The starting design is a nanobody set against a largely helical surface of HigA, a bacterial antitoxin.

Target: MPTRAKRTAPSRRQPTHPGAILRQDVLPALALSVTHAARDLRVTRQTLHRLLSESTSVTPDMAVRLGKFCGNGPELWMRMQAAYDLWKAERALQDQVRAIPNRARRRPRLLPGGLRGDKPTRRGVRAEAP

Starting binder: EVQVVESGGGLVQPGGSLRLSCAASGFTYGPRAYAIAWYRQAPGNQHERVAIIEVGGVTEYPDSVKGRFTISRDNAKNTGYLQMNSLKSEDTAVYYCARRRFLRRPSEDFAYWGQGTQVTVSS

Backbone model:
């Protein structure tokens, strides 16, 4: 049986650290200095510098502050941080994770009452079109 | 002001590939500050989002296209892309590119839409 290289998804780029978004996109768009932004966020300049340098993570506290500051809510900031952290962890642990079995895939479970679940029907996203 | 223009649609046989492009201009913020999504609409159907790349690079796809479609972006050209492989007749639709500002609440709908590009998959 011929061995075929496992089809890889197109290369996933490293997700951008939320601090890079602040440094490269948000502060320039708002024309704000680090000093002014730290004052608005009610954090020390040192705290903000650590985030901008990507040496610290967005905590839930910081996500709430940034969500208000940017008008885009805390959940987006937490998603960006989680994506970055997961990418790093998956890369760092790739060989170790390969050794972990998927117990859910190899042991089907009966649904409650013995009824099979139906697959959800695909649903279009409601959006305004030109 | 802001313009969004799709291109790259056409007629293709089942199993074929197409790459759609989404060029944009006129944004107040730099191109990295916008999420990009692709939607499609077949006659008689509602719009369906088939890909999104969020600010920060997180991507999502519905099961119907996962593994076949890939969204990407080139910020220097202010252009998003949708690579569509293993096309099926069910993929026939008008495809729309949409952009959303980062500096808004996450529940804000996509505000900047192109006019669409037709993709037809038939033998």

All structures and binding effects here are computed, and none has been tested experimentally. Numbering runs sequentially along each chain, not by an antibody scheme.

The binder's CDR3 loop places F102 and L103 on a hydrophobic patch, while its backbone hydrogen-bonds to target G71 and N72. CDR1 meets target Q24, D25 and A29, and CDR2 meets target T16, I21 and R79. Each trial is compared with the incumbent, the best design so far.

Consider G56L, which is predicted to worsen binding greatly. Binder G56, in CDR2, makes a backbone hydrogen bond with target T16, whereas the leucine variant cannot be placed reliably. This turn may need a backbone shape that glycine adopts more easily than leucine.

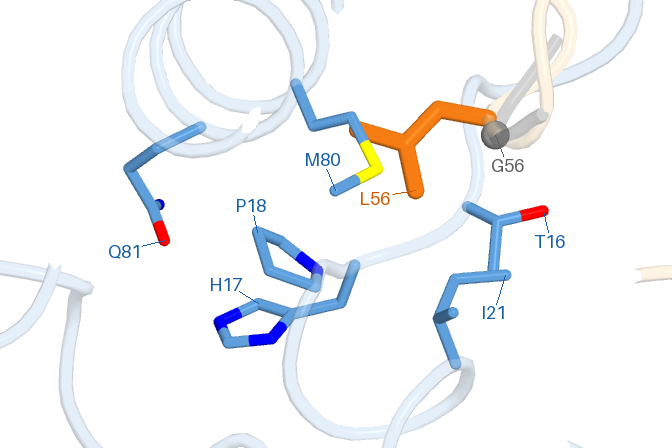
G56L is overlaid on the incumbent's pose, with the old residue gray, the new one orange, and target residues including T16, I21 and M80 blue. Throughout, dashed lines are the polar contacts of just the one model drawn; the text goes by what most predictions agree on, which may be fewer bonds.

With Y29W and F102Y together, the binder is expected to hold the target less tightly. Binder Y29 rests on target A29, and F102 nestles among target I21, V26, L76, W77 and M80. The variant has no dependable pose, and this trial cannot apportion the loss.

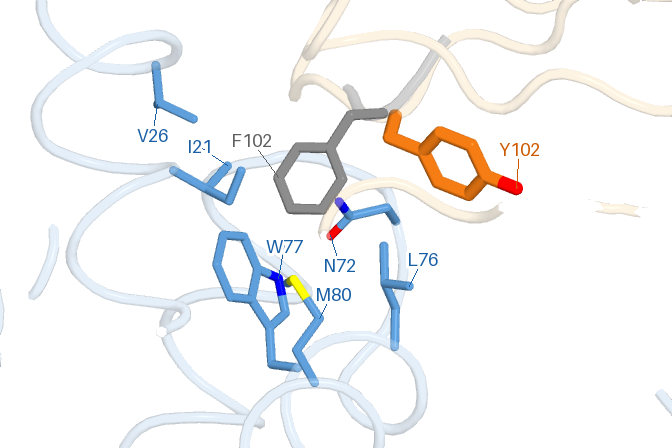
F102Y is shown among target I21, V26, L76, W77 and M80.

I'd call P106L neutral for predicted binding. The CDR3 proline lies against target N72 and G73, while leucine finds no lasting contact and the binder shifts. Those proline contacts seem dispensable, and the incumbent stays.

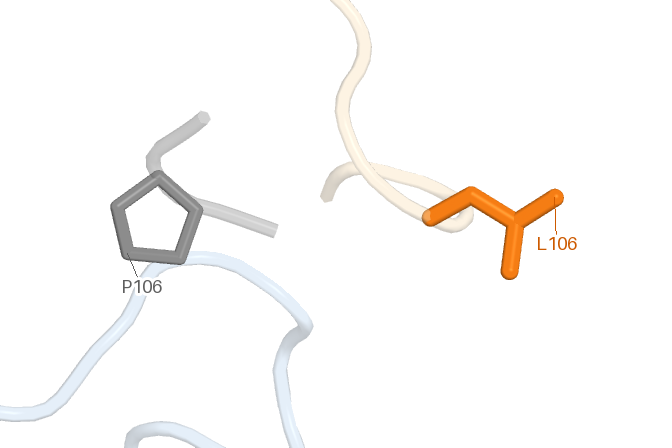
P106L is shown with the old binder overlaid on the new pose and no target residue close enough to draw.

As a result of F102Y alone, much predicted affinity is lost. Tyrosine adds only a hydroxyl to the ring, yet the binder's placement becomes uncertain. The target's hydrophobic patch probably offers little to repay the cost of stripping water from that polar group.

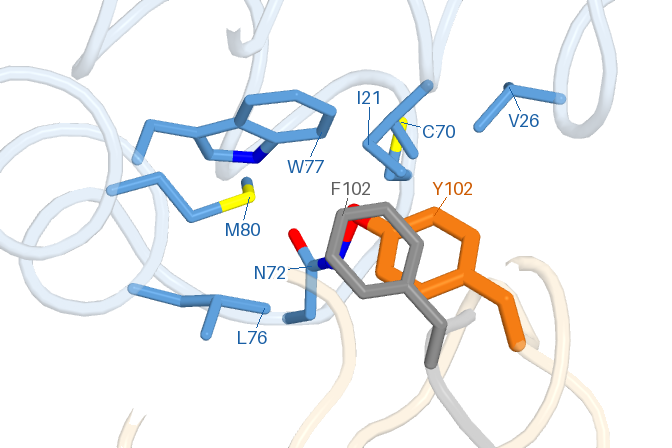
F102Y is shown with target I21, V26, C70, N72, L76, W77 and M80.

Predicted affinity for the L103Y variant goes down. Binder L103 fits against target V26 and C70, and no clear pose emerges with tyrosine. A larger, rigid ring with a polar tip may fit poorly there.

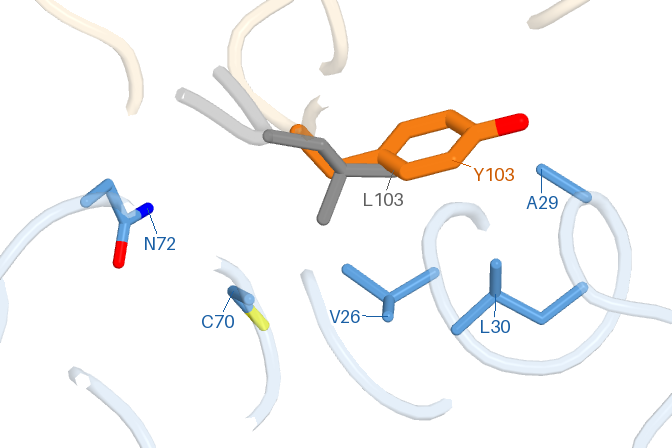
L103Y is shown beside target V26, A29, L30 and C70.

Consider R104Y, which tends to worsen modelled binding. Binder R104 pairs its backbone with that of target N72. Tyrosine could in principle do the same, so that contact does not explain the loss, and the variant's pose is too uncertain to help.

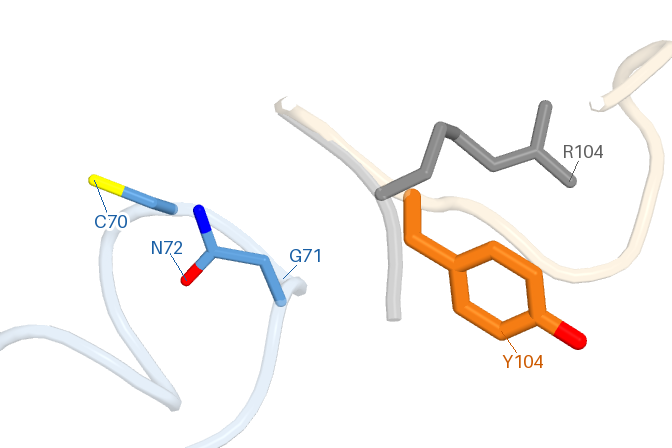
R104Y is overlaid on the incumbent's pose near target C70, G71 and N72.

With Y29W and R32I, the modelled binder appears to bind less tightly. In CDR1, Y29 touches target A29, while R32 hydrogen-bonds to target Q24 and forms a salt bridge with target D25. Isoleucine's side chain can make neither polar interaction, but the variant lacks a trustworthy pose and either substitution could be responsible.

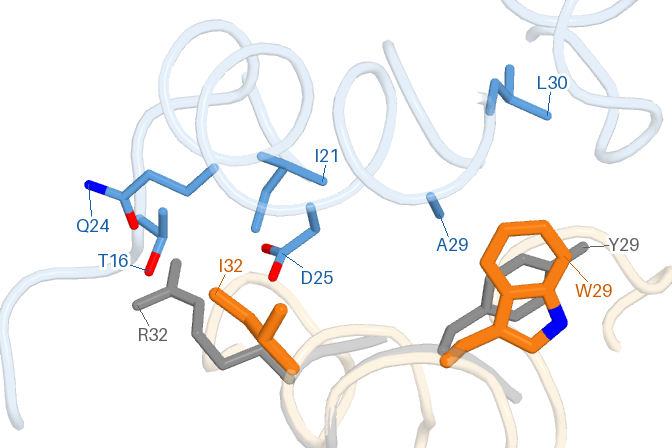
R32I and Y29W are overlaid on the incumbent's pose near target Q24, D25 and A29.

I'd call R104L a heavy loser for predicted binding. The incumbent's backbone bond to target N72 gives way to an unresolved interface. Since tyrosine also fares poorly, this binder position may prefer a flexible, positively charged side chain.

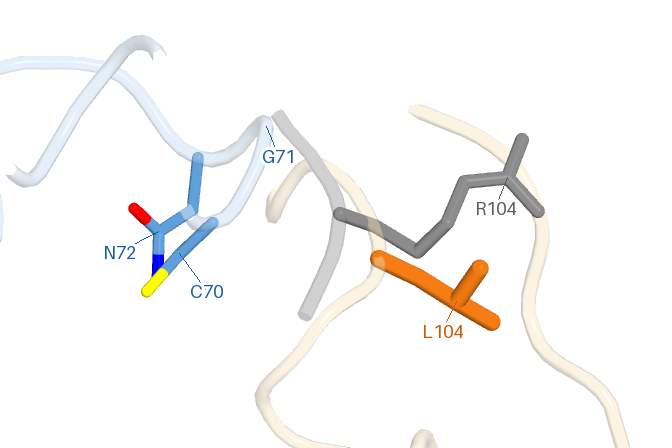
R104L is shown beside target C70, G71 and N72.

As a result of G56V, computed affinity is lost. No convincing pose remains to support the backbone bond with target T16. Valine branches close to the backbone and, like leucine, may hinder the shape this CDR2 turn needs.

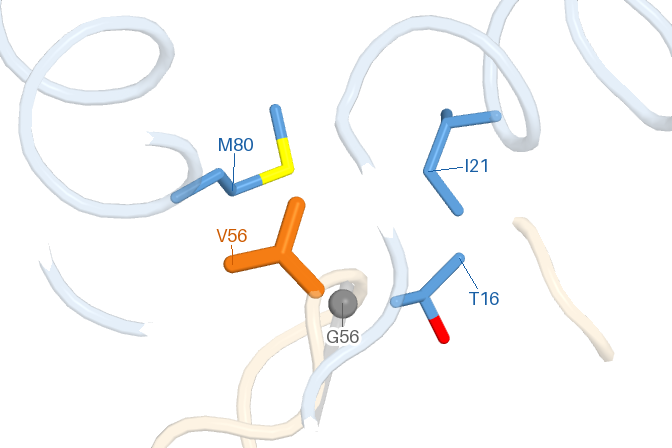
G56V is overlaid on the incumbent's pose near target T16, I21 and M80.

Predicted affinity for the R32S variant goes down. Serine is uncharged and probably too short to replace arginine's bonds to target Q24 and D25. Although the variant's placement is unclear, this single substitution suggests that binder R32 matters in itself.

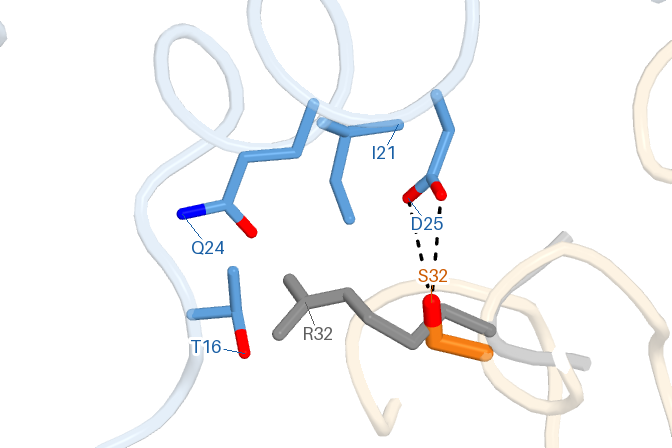
R32S is shown with target T16, I21, Q24 and D25.

Consider P106G, which is predicted to improve binding. Glycine gives up proline's contacts with target N72 and G73, but the binder shifts and its R104 now rests against target N72. Added flexibility may let CDR3 settle differently. This variant becomes the incumbent.

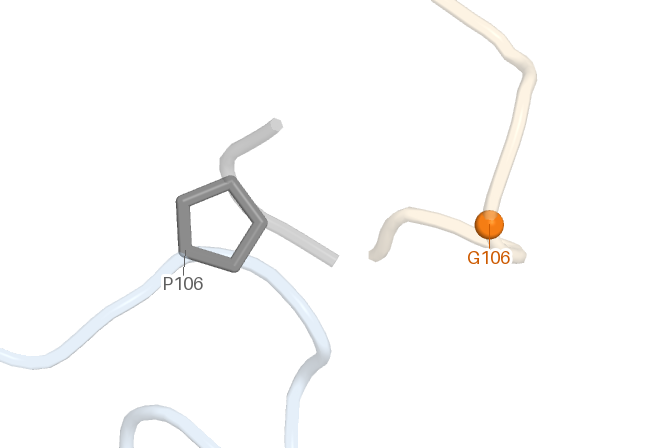
P106G is shown with the old binder overlaid on the new pose and no target residue close enough to draw.

With G56N added, the binder is expected to bind more tightly. In the incumbent, G56 only grazes target T16 and I21. With asparagine the pose adjusts, the backbone bond to T16 returns, and the residue presses against target T16 and M80. Asparagine tolerates some backbone shapes typical of glycine, so it plausibly adds contact without straining the turn. It is carried forward alongside G106.

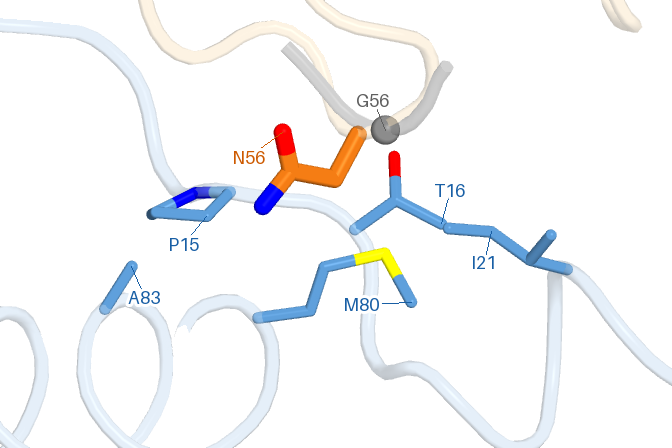
G56N is shown with target P15, T16, I21, M80 and A83.

I'd call N56V a loser for predicted binding, by a wide margin. Asparagine's hold on target T16 and M80 is replaced by no credible arrangement. This again suggests that the binder's turn disfavors branched hydrophobic residues.

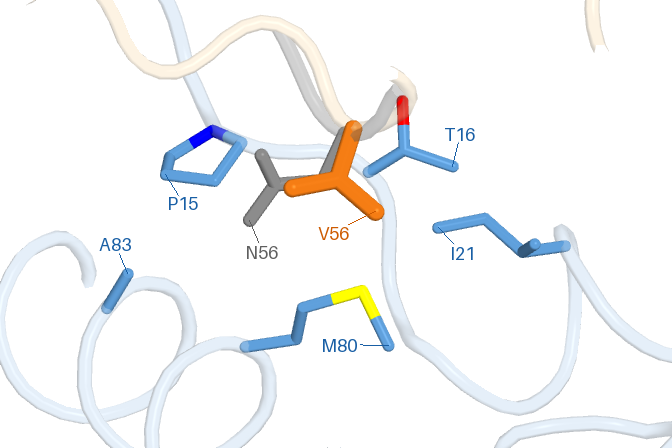
N56V is overlaid on the incumbent's pose near target P15, T16 and M80.

As a result of R104K, predicted affinity is neither appreciably gained nor lost. The incumbent's R104 now bonds to the backbone of target C70. Lysine keeps that bond as the pose shifts, leaning on target G71 instead of N72. This fits a preference for a long, positive side chain, and R104 is retained.

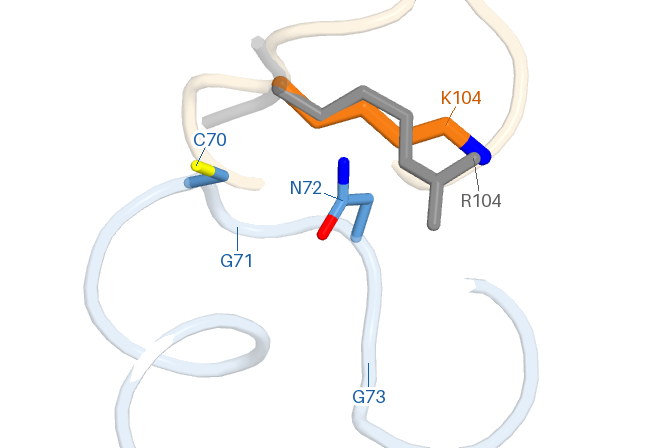
R104K is shown beside target C70, G71, N72 and G73.

Predicted affinity for the F102K variant goes down sharply. The ring that sits among target I21, V26, L76, W77 and M80 is gone, and the binder finds no reliable seat. Burying a charge on that nonpolar surface is likely to be costly.

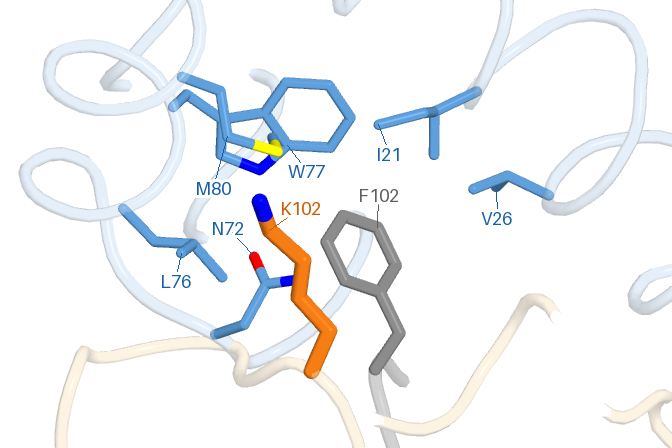
F102K is overlaid on the incumbent's pose among target I21, V26, L76, W77 and M80.

Consider V55L with F102V, a pair that tends to worsen modelled binding. Binder V55 only brushes target I21, whereas L55 reaches target M80. V102 keeps contact with target V26 and W77 and the backbone bond to N72, but loses I21, L76 and M80. The binder shifts, its R32 loses the salt bridge, and its L103 leaves target V26. Valine may underfill the patch, though neither substitution is tested alone.

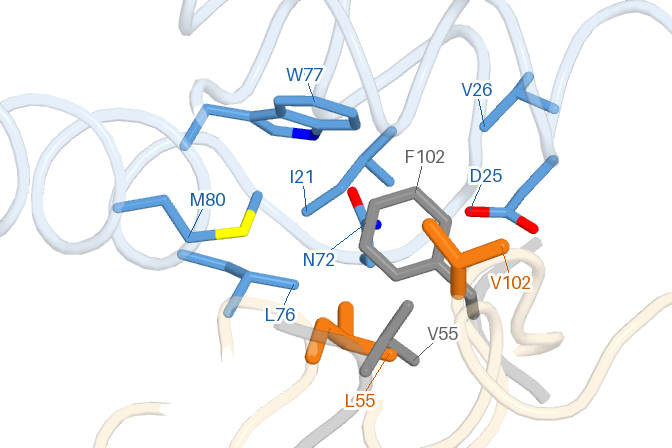
F102V and V55L are shown with target I21, V26, L76, W77 and M80.

With A33L and G106P, the binder is predicted to bind far more tightly. In CDR1, A33 makes no consistent contact, while leucine reaches target D25 and V26, plausibly extending the hydrophobic interface. The pose shifts, and the restored proline, like the glycine, has no stable target contact. The contacts point toward L33, but proline could act through loop shape, so the credit belongs to the pair. Both join N56 in the new incumbent.

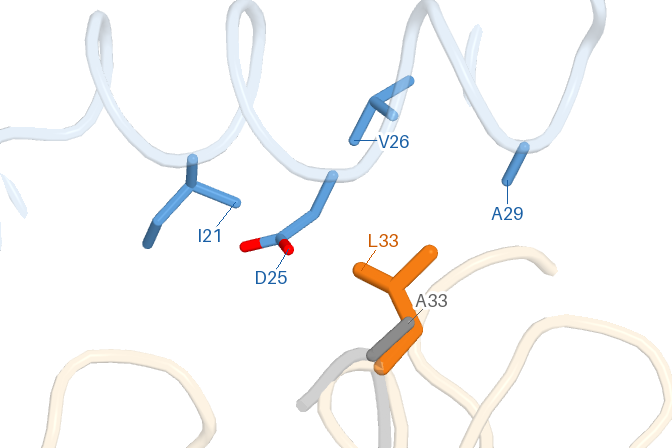
A33L is shown beside target I21, D25, V26 and A29.

I'd call G57D neutral for predicted binding. In CDR2, G57 skims target R13, whereas aspartate hydrogen-bonds to target T16. Binder R32 also gains a bond to T16 but loses its salt bridge with target D25, and binder N56 loses a backbone bond to target R13. Gains and losses seem to cancel, and the incumbent keeps G57.

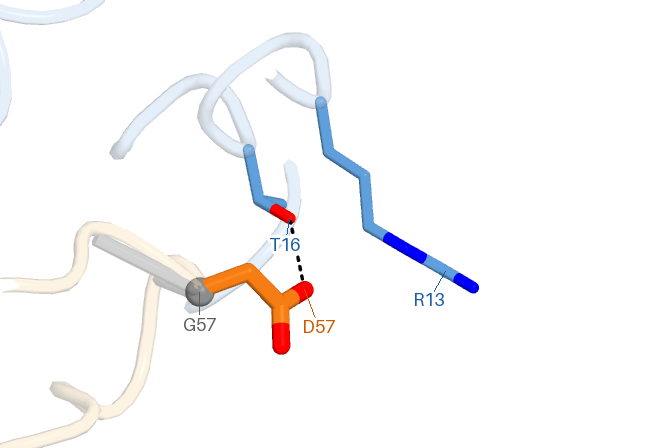
G57D is shown beside target R13 and T16.

The best design of the series is: EVQVVESGGGLVQPGGSLRLSCAASGFTYGPRLYAIAWYRQAPGNQHERVAIIEVNGVTEYPDSVKGRFTISRDNAKNTGYLQMNSLKSEDTAVYYCARRRFLRRPSEDFAYWGQGTQVTVSS

It differs from the start by A33L and G56N, since position 106 is proline again. Its interface is modelled with confidence, and its predicted binding is far better than the start's.

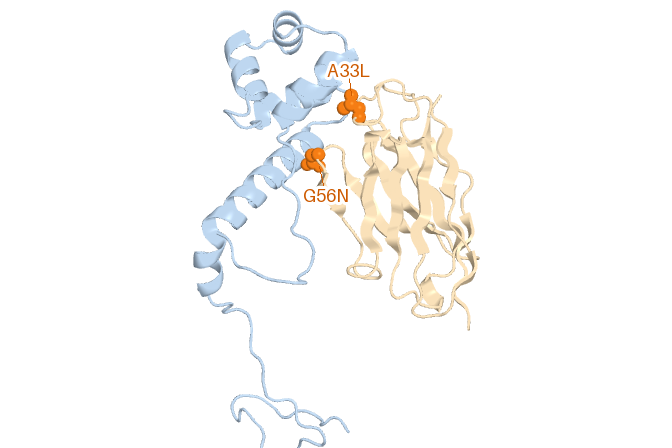
The final complex is shown with the target pale blue, the binder pale orange, and the A33L and G56N side chains as orange spheres.

Against this target, the predictions favor a hydrophobic center: binder F102 on target I21, V26, L76, W77 and M80, with binder L103 on target V26, L30 and C70. Leucine at binder position 33 appears to extend that center, although it is tested only alongside P106. Around it, the predictions favor arginine at 32 to pair with target D25, asparagine at 56 to meet target T16 and M80, and arginine or lysine at 104, where the backbone bonds to target C70. Binder positions 57 and 106 appear more tolerant.

The predictions argue against a hydroxyl or a positive charge at binder position 102, and possibly a smaller side chain there too. They also disfavor tyrosine at 103, leucine or valine at 56, and giving up the long, positive side chain at either 32 or 104.